# Editing a minibinder against a Sphingomonadaceae AHH domain-containing protein

The starting design was a helical minibinder of 83 residues, modelled against an AHH domain-containing protein from Sphingomonadaceae, possibly a single domain of that protein.

Target: MMRFSMINRKNDVGYVPGFQRHHLIPLQAASIAEIRKPLDAMGRGGFDFDNFVTNGVLLPSDEHLALKTGHPLHRGPHPRYNELVIERLLLIIRLSKQINEEVQRKVFFRLRIGLLQSTLRKALIGSPLPVFRLNKRDPGLSSSDFAELDSCVDALYTATHWPPVKSQDLT

Starting design: MSIEEVDERLKELEKKTKDNPALKPLVEALRPLYEYVKREYDMLESGQMSSYGFYQDVMAKLVNIRDSIDEIEEVLEEEEEEQ

Co-folded model of the target and the binder:
């Protein structure tokens, strides 16, 4: 497993200067009892905050790099982003509690978290350009809106039953 | 882990769980998810998609499918050991 501490180290091949590691699902979520208690009850095998492949992205940490790459500036706290993600986590947890079979509940939780992470990743570093900004000093802020990210996450969750039904969509 | 290895492990689970009412629906749900991610993976391999974010997303989804397979395999192994 690739931990956050292993990514973008100065001496490693592929080091990207001026970029910071960002948690898609923020570590702040682990401090919230309504999230932490269900996670503890499911065991650690369901989701790992420190898995960079599933929960990490590199984002520029200065304004010049943010403009040059078109990616959101990542510097300092982003409390509105955190609130949006935490609200979606609580929804996923609430839905998972309706599943009585332990293994089904664990896999449901993992796959729904994965959907949330995919949506967040696309909103932050998707091609061609991301539509969501994290920091009010981001030079691209005039082109993004937190309400837009919230709408994208809501629409995706509402429109799809994850996992997909086999016979519904063959595209 | 390779995308072909994930497919082979999923095929084995489909065989082992066909008469397992707790696991069968779960394995059946994983198959269309794998097929969707496989199509995206093929787009990367053919060059139809090359963006950094798209690549990361495909790899993260494959990891999540693999980890779900690991969880189901662990349950099956525990059932066999209880014999």
């Amino acid at each position: 497993m690739m931990r956050f501490s292993m990514i973008n180290r100065k001496n490693d091949v592929g080091y990207v200067p001026g970029f910071q590691r960002h948690h898609l699902i923020p570590l702040q979520a682990a401090s919230i009892a309504e999230i932490r208690k269900p996670l503890d009850a499911m065991g650690r095998g369901g989701f790992d905050f420190d898995n960079f492949v599933t929960n990490g992205v590199l984002l520029p940490s200065d304004e010049h790099l943010a403009l040059k790459t078109g990616h959101p500036l990542h510097r300092g706290p982003h409390p509105r982003y955190n609130e949006l993600v935490i609200e979606r986590l609580l929804l996923i947890i609430r839905l998972s509690k309706q599943i009585n079979e332990e293994v089904q509940r664990k896999v449901f939780f993992r796959l729904r978290i994965g959907l949330l992470q995919s949506t967040l990743r696309k909103a932050l570093i998707g091609s061609p350009l991301p539509v969501f900004r994290l920091n009010k000093r981001d030079p691209g802020l005039s082109s993004s809106d937190f309400a837009e990210l919230d709408s994208c996450v809501d629409a995706l969750y509402t429109a799809t039953h994850w996992p997909p039904v086999k016979s519904q969509d063959l595209t | 882990m390779s995308i072909e290895e994930v497919d082979e492990r999923l095929k084995e689970l489909e065989k082992k769980t066909k008469d397992n009412p707790a696991l069968k629906p779960l394995v059946e749900a994983l198959r269309p998810l794998y097929e969707y991610v496989k199509r995206e993976y093929d787009m990367l391999e053919s060059g139809q998609m090359s963006s950094y974010g798209f690549y990361q997303d495909v790899m993260a989804k494959l990891v999540n499918i693999r980890d779900s397979i690991d969880e189901i395999e662990e349950v099956l192994e525990e059932e066999e050991e209880e014999q």

The binder's third helix ran along a largely helical face of the target. Binder D57 sat among target S118, R121 and K122, binder A60 and V63 covered the patch formed by target V53 and T54, and binder D67 lay against target R110. From the second helix, binder L26 and L33 reached a nonpolar strip comprising target V103, V107 and L111.

Every structure and binding effect described here was computed, not measured. Each mutant was built from the best design so far and compared with it.

## Where helices 2 and 3 meet the target

The first mutant combined A29M, S51D and A60N, and it came out far behind in the prediction. Binder A29 in helix 2 had lacked a steady partner, loop residue S51 had only grazed target S127, and A60 had rested on target V53 and T54. The mutant could not be placed reliably on the target, so no single edit could be blamed. All three were dropped.

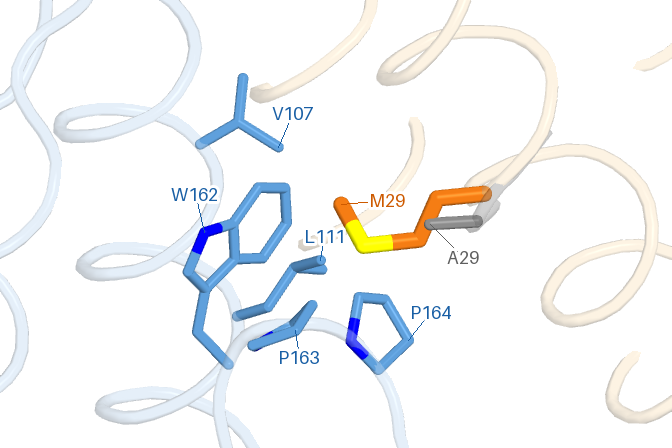
A29M, with the old side chain in gray, the new one in orange, and target residues including V107, L111 and W162 in blue. In every panel, a dashed line is a polar contact in that particular model; the description keeps to bonds found in a majority of the models.

E28L, L33F and D57E together were strongly disfavored by the calculation and were discarded. Binder E28 had made no lasting contact, but L33 had touched target L111, and D57 had hydrogen-bonded to target S118 while forming salt bridges with R121 and K122. Larger side chains may have fitted those sites poorly, though there was no trustworthy model of the complex to check.

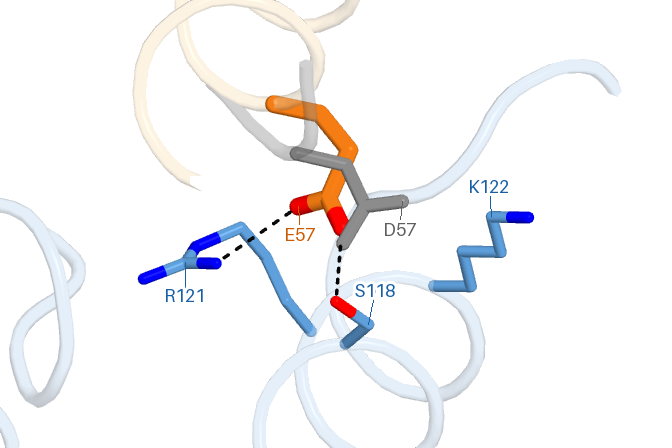
D57E beside target S118, R121 and K122.

P32N, in helix 2, came out ahead in the prediction and was carried forward. The proline had leaned on target K166, whereas the asparagine lay against target H161. The gain could have come from that new partner or from the helix itself, since proline lacks the backbone NH that a regular helix uses for hydrogen bonding.

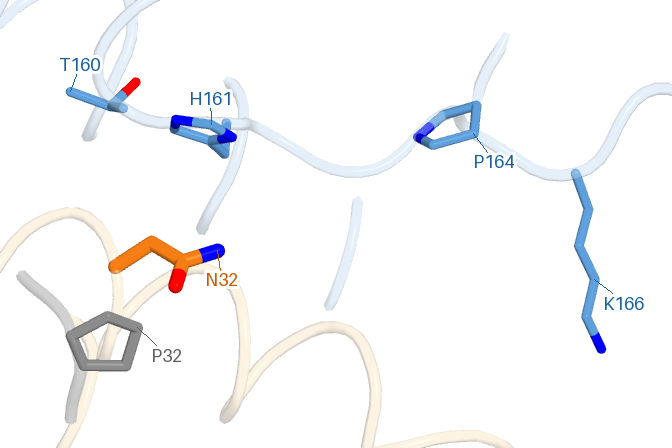
P32N with target T160, H161, P164 and K166.

## Around target T54, S118 and K122

A60M finished about level in the prediction, so alanine stayed. The longer side chain on helix 3 kept target T54, left V53 and reached G114, Q117 and S118. Elsewhere, binder L30 lost its contact with target L111, and binder D67 lost its salt bridge with target R110. The wider reach was perhaps offset by those losses.

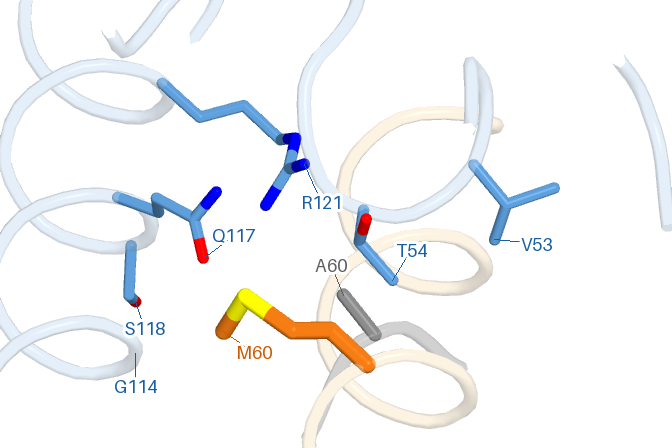
A60M among target V53, T54, G114, Q117 and S118.

The calculation heavily disfavored D57R, A60M and S68A in combination, and none was kept. No dependable binding arrangement emerged. Because A60M alone had been tolerated, suspicion fell on its companions. D57R put a positive charge where the binder had paired with target R121, a plausible source of repulsion, but S68A also altered a contact with target V107, and the effects were not separated.

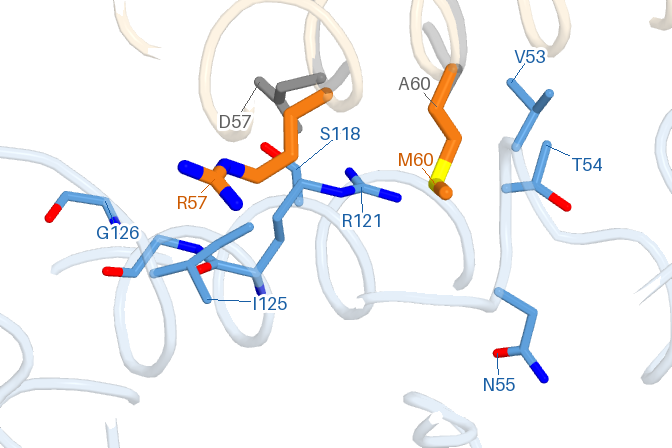
D57R and A60M laid onto the earlier design's pose, near target V53, T54, S118, R121 and K122.

With K61D, the design came out far behind in the prediction, and lysine was retained. Binder K61, on helix 3, had hydrogen-bonded to target S118 while sitting near the like charge of target K122, so an acid might have seemed a better match. Yet the short aspartate scarcely reached S118 and formed no salt bridge. Binder D57 also lost its hydrogen bond to target S118, and binder S68 left target V107. The bonds around S118 apparently mattered more than relief from repulsion.

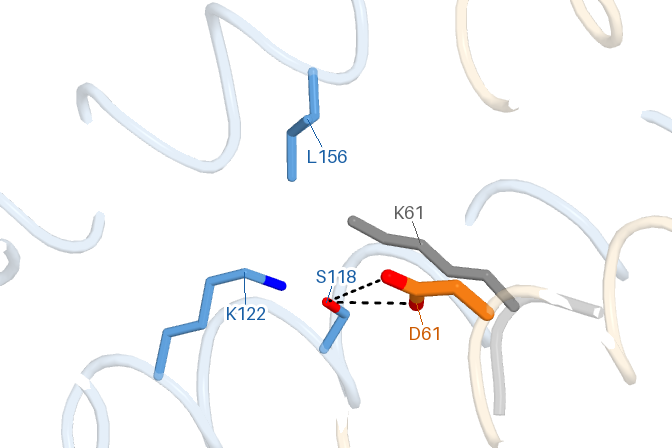
K61D with target S118, K122 and L156.

E40K was also sharply disfavored by the calculation and was set aside. Binder E40, on helix 2, had formed a salt bridge with target K122. With lysine there, the binder had no well-defined placement. The likely reason was that an attraction had become a repulsion, in a region where binder K61 already brought positive charge close to the same target lysine.

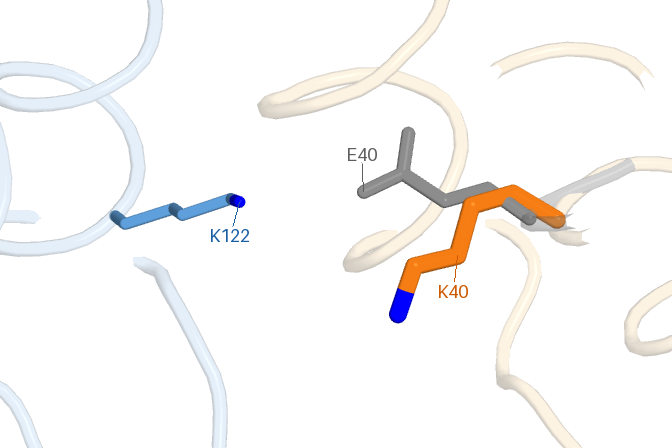
E40K superimposed on the earlier design's pose, with target K122.

M59Y was neither favored nor disfavored by the calculation, and methionine remained. On helix 3, binder M59 had only brushed target V53, while the tyrosine settled against it. The extra contact at this position brought no evident benefit.

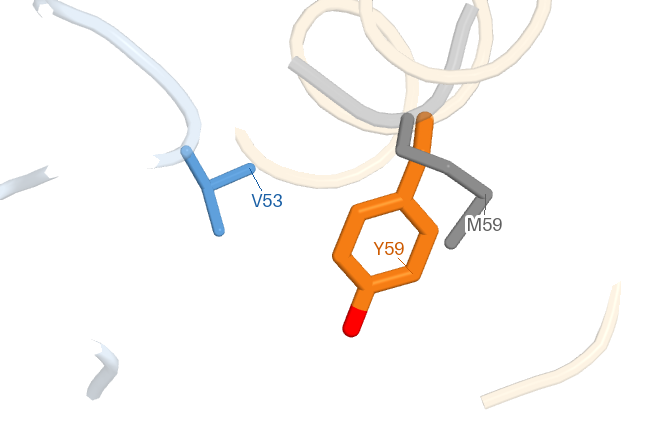
M59Y next to target V53.

## The loop before helix 2 and the middle of helix 3

The calculation favored A22R, which joined P32N in the best design so far. In the loop, binder A22 had made a backbone hydrogen bond to target Q104. Arginine instead lay along target E101 and formed a salt bridge with it. Its length and positive charge probably helped by engaging an acid that alanine could not use.

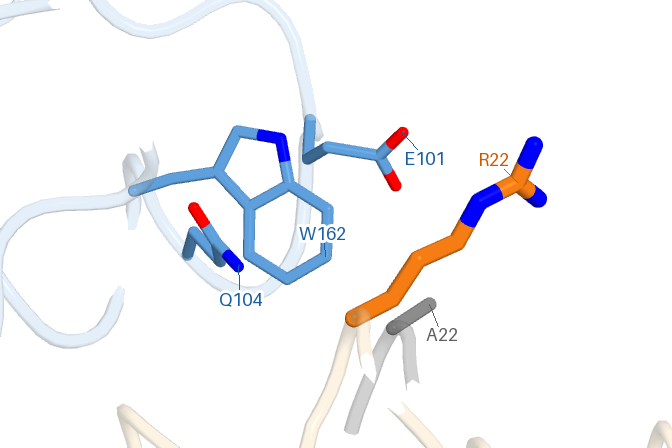
A22R with target E101, Q104 and W162.

D57T came out well behind in the prediction, a large setback that left aspartate in place. Threonine made only glancing contact with target S118, R121 and K122, giving up the hydrogen bond and salt bridge. Binder Q56 also lost its contacts with target G56 and R121, and binder A60 left target T54. New contacts from binder R22, L26 and K61 did not compensate. This single edit suggested that the aspartate anchored its stretch of helix 3 to the basic patch.

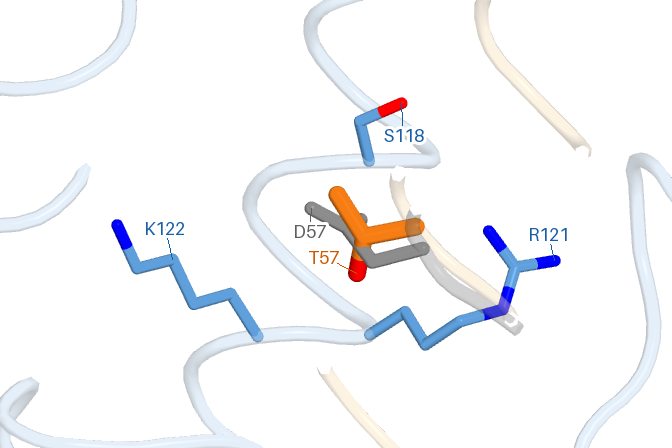
D57T facing target S118, R121 and K122.

A mutant carrying Y36H, A60S and V63I came out ahead in the prediction, and all three edits were kept. Binder position 36 had no steady partner before or after. Serine at 60 held target T54 but gave up V53, while the larger isoleucine at 63 covered both, where valine had touched only T54. Further contacts appeared between binder P25 and target T160, binder L26 and target W162, and binder F54 and target K122. Fuller packing by isoleucine was one possible explanation, but no edit was tested alone.

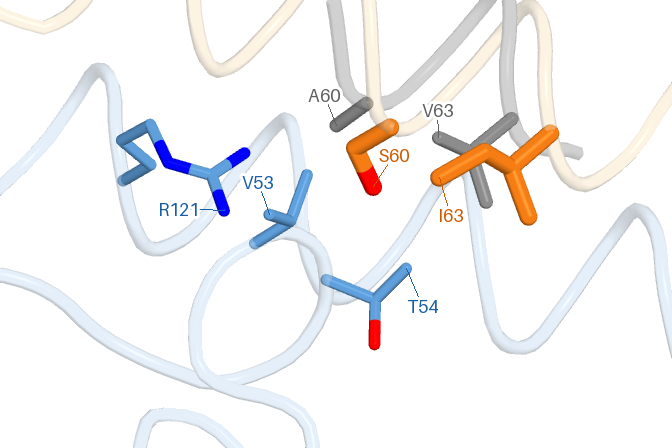
A60S and V63I with target V53, T54 and R121.

## Around target R110 and along helix 2

N64Y left the prediction essentially unchanged and was not adopted. Binder N64, on helix 3, had been at the margin of contact. Tyrosine lay against target T54, R110, G114 and Q117 and hydrogen-bonded to Q117, and some packing was gained elsewhere. However, the salt bridges from binder E40 and D57 to target K122 disappeared, as did that from binder D67 to target R110. The ring seemed to trade charge pairing for packing.

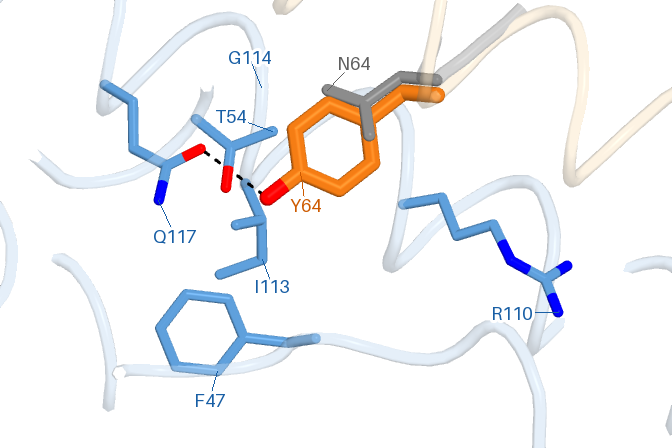
N64Y among target F47, T54, R110, G114 and Q117.

Together, L30T, D67E and D70E were disfavored by the calculation and were not carried forward. Binder L30 had rested on target L111, but the smaller, more polar threonine only skimmed it and V107. Binder E67 preserved the salt bridge with target R110, and E70 added one with target R44. Other contacts shifted both ways, with binder P25 and S68 losing theirs. Poorer cover of the nonpolar strip was a reasonable, unproven explanation.

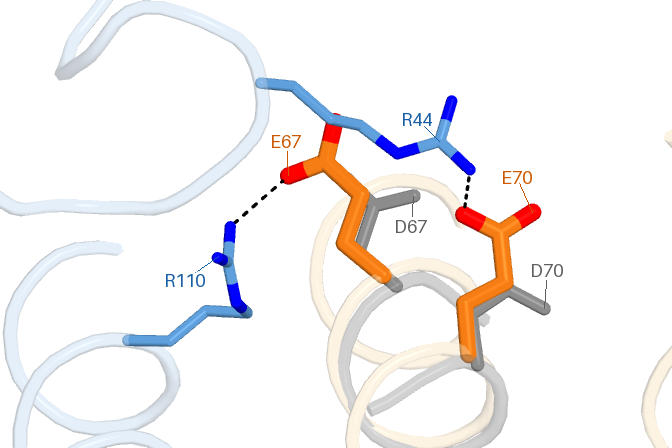
D67E and D70E with target R44 and R110.

The combination of K61L, N64Y and D67E came out roughly even in the prediction, so the best design so far stood. Leucine at 61 gave up the hydrogen bond to target S118 but lay against it and G114, with no charge to oppose target K122. Binder Y64 repeated its earlier contacts, E67 paired with target R110, and L26 lost target V107. In this company lysine was dispensable, which hinted that K61D had suffered from more than the loss of its own hydrogen bond.

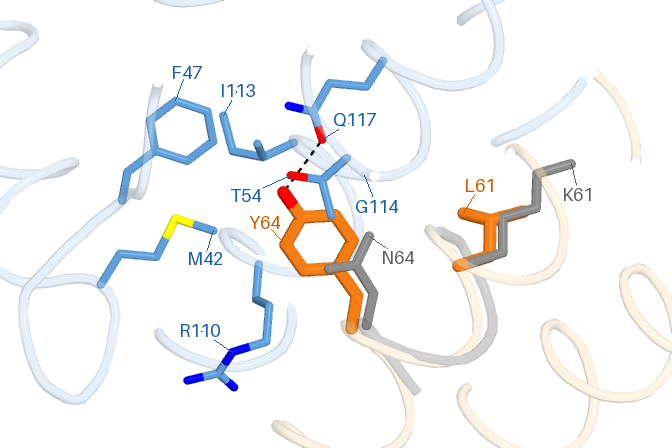
N64Y and K61L with target residues including T54, R110, G114 and Q117.

D67F came out neither ahead nor behind in the prediction, and aspartate stayed. Phenylalanine could not form the salt bridge with target R110, but it rested against that arginine and target G45, while binder S60 gained target V53. Packing by the ring appeared to stand in for the charge pair.

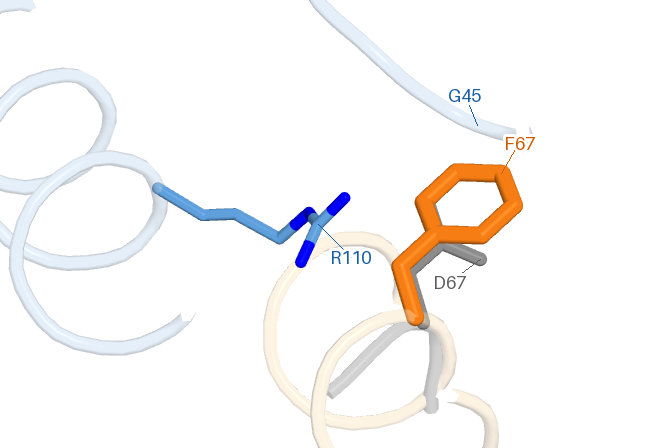
D67F beside target G45 and R110.

The calculation was indifferent to D70E alone, which was not kept. Neither acid at this helix 3 position held a steady target contact, so the earlier salt bridge to target R44 did not recur. With D67E also tolerated in another combination, L30T became the likeliest cause of the setback seen with L30T, D67E and D70E.

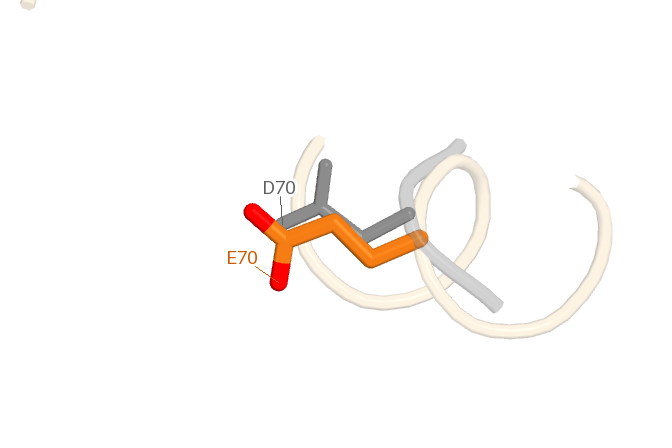
D70E, with no target residue near enough to be drawn.

H36E was about on a par with the best design so far in the prediction, and histidine remained. Neither side chain at this helix 2 position engaged the target steadily. Packing was lost between binder P25 and target T160, binder L26 and target W162, and binder D57 and target S118. The contacts did not explain why those losses cost so little.

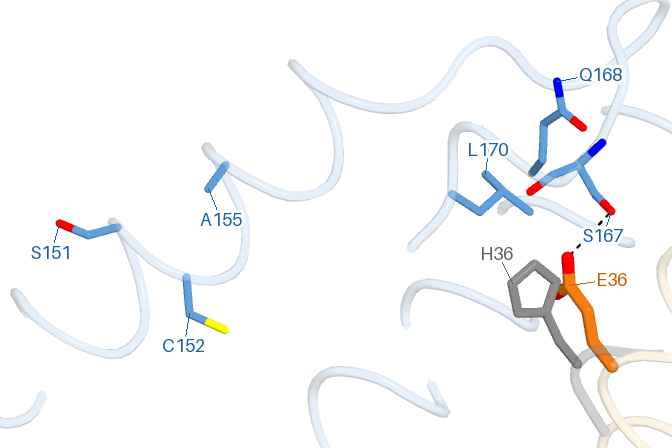
H36E with target S151, C152, A155, S167, Q168 and L170.

## The whole interface

The best design overall carried A22R, P32N, Y36H, A60S and V63I. It came out far ahead of the starting design in the prediction, with a confidently modelled interface.

Final design: MSIEEVDERLKELEKKTKDNPRLKPLVEALRNLYEHVKREYDMLESGQMSSYGFYQDVMSKLINIRDSIDEIEEVLEEEEEEQ

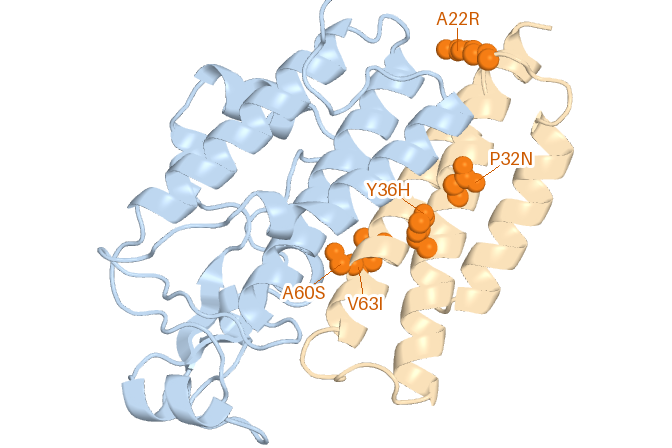
The final complex, with the target in pale blue, the binder in pale orange and the side chains that differ from the start as orange spheres.

The predictions favored acidic side chains facing the target's basic patch: binder D57 against target S118, R121 and K122, and binder E40 against target K122. Nearby, binder Y52 and Q56 hydrogen-bonded to the target's backbone, although neither was edited. Binder position 61 appeared to need a side chain that stayed in contact with target S118, whether lysine or, alongside other edits, leucine.

On the nonpolar strip of target V103, V107 and L111, the favored design kept binder leucines 26, 30 and 33. It covered target V53 and T54 with a small residue at binder position 60 and isoleucine at 63. Arginine at binder position 22, paired with target E101, and asparagine in place of proline at 32 were each favored on their own.

The predictions argued against removing the acid at binder position 57, reversing the charge at 40, placing aspartate at 61 and, less certainly, putting a small polar residue at 30. Larger side chains at binder positions 59, 60, 64 and 67 were tolerated but gave no predicted gain in binding. Overall, the calculation favored preserving the central charge pairs and nonpolar cover while making modest changes around them.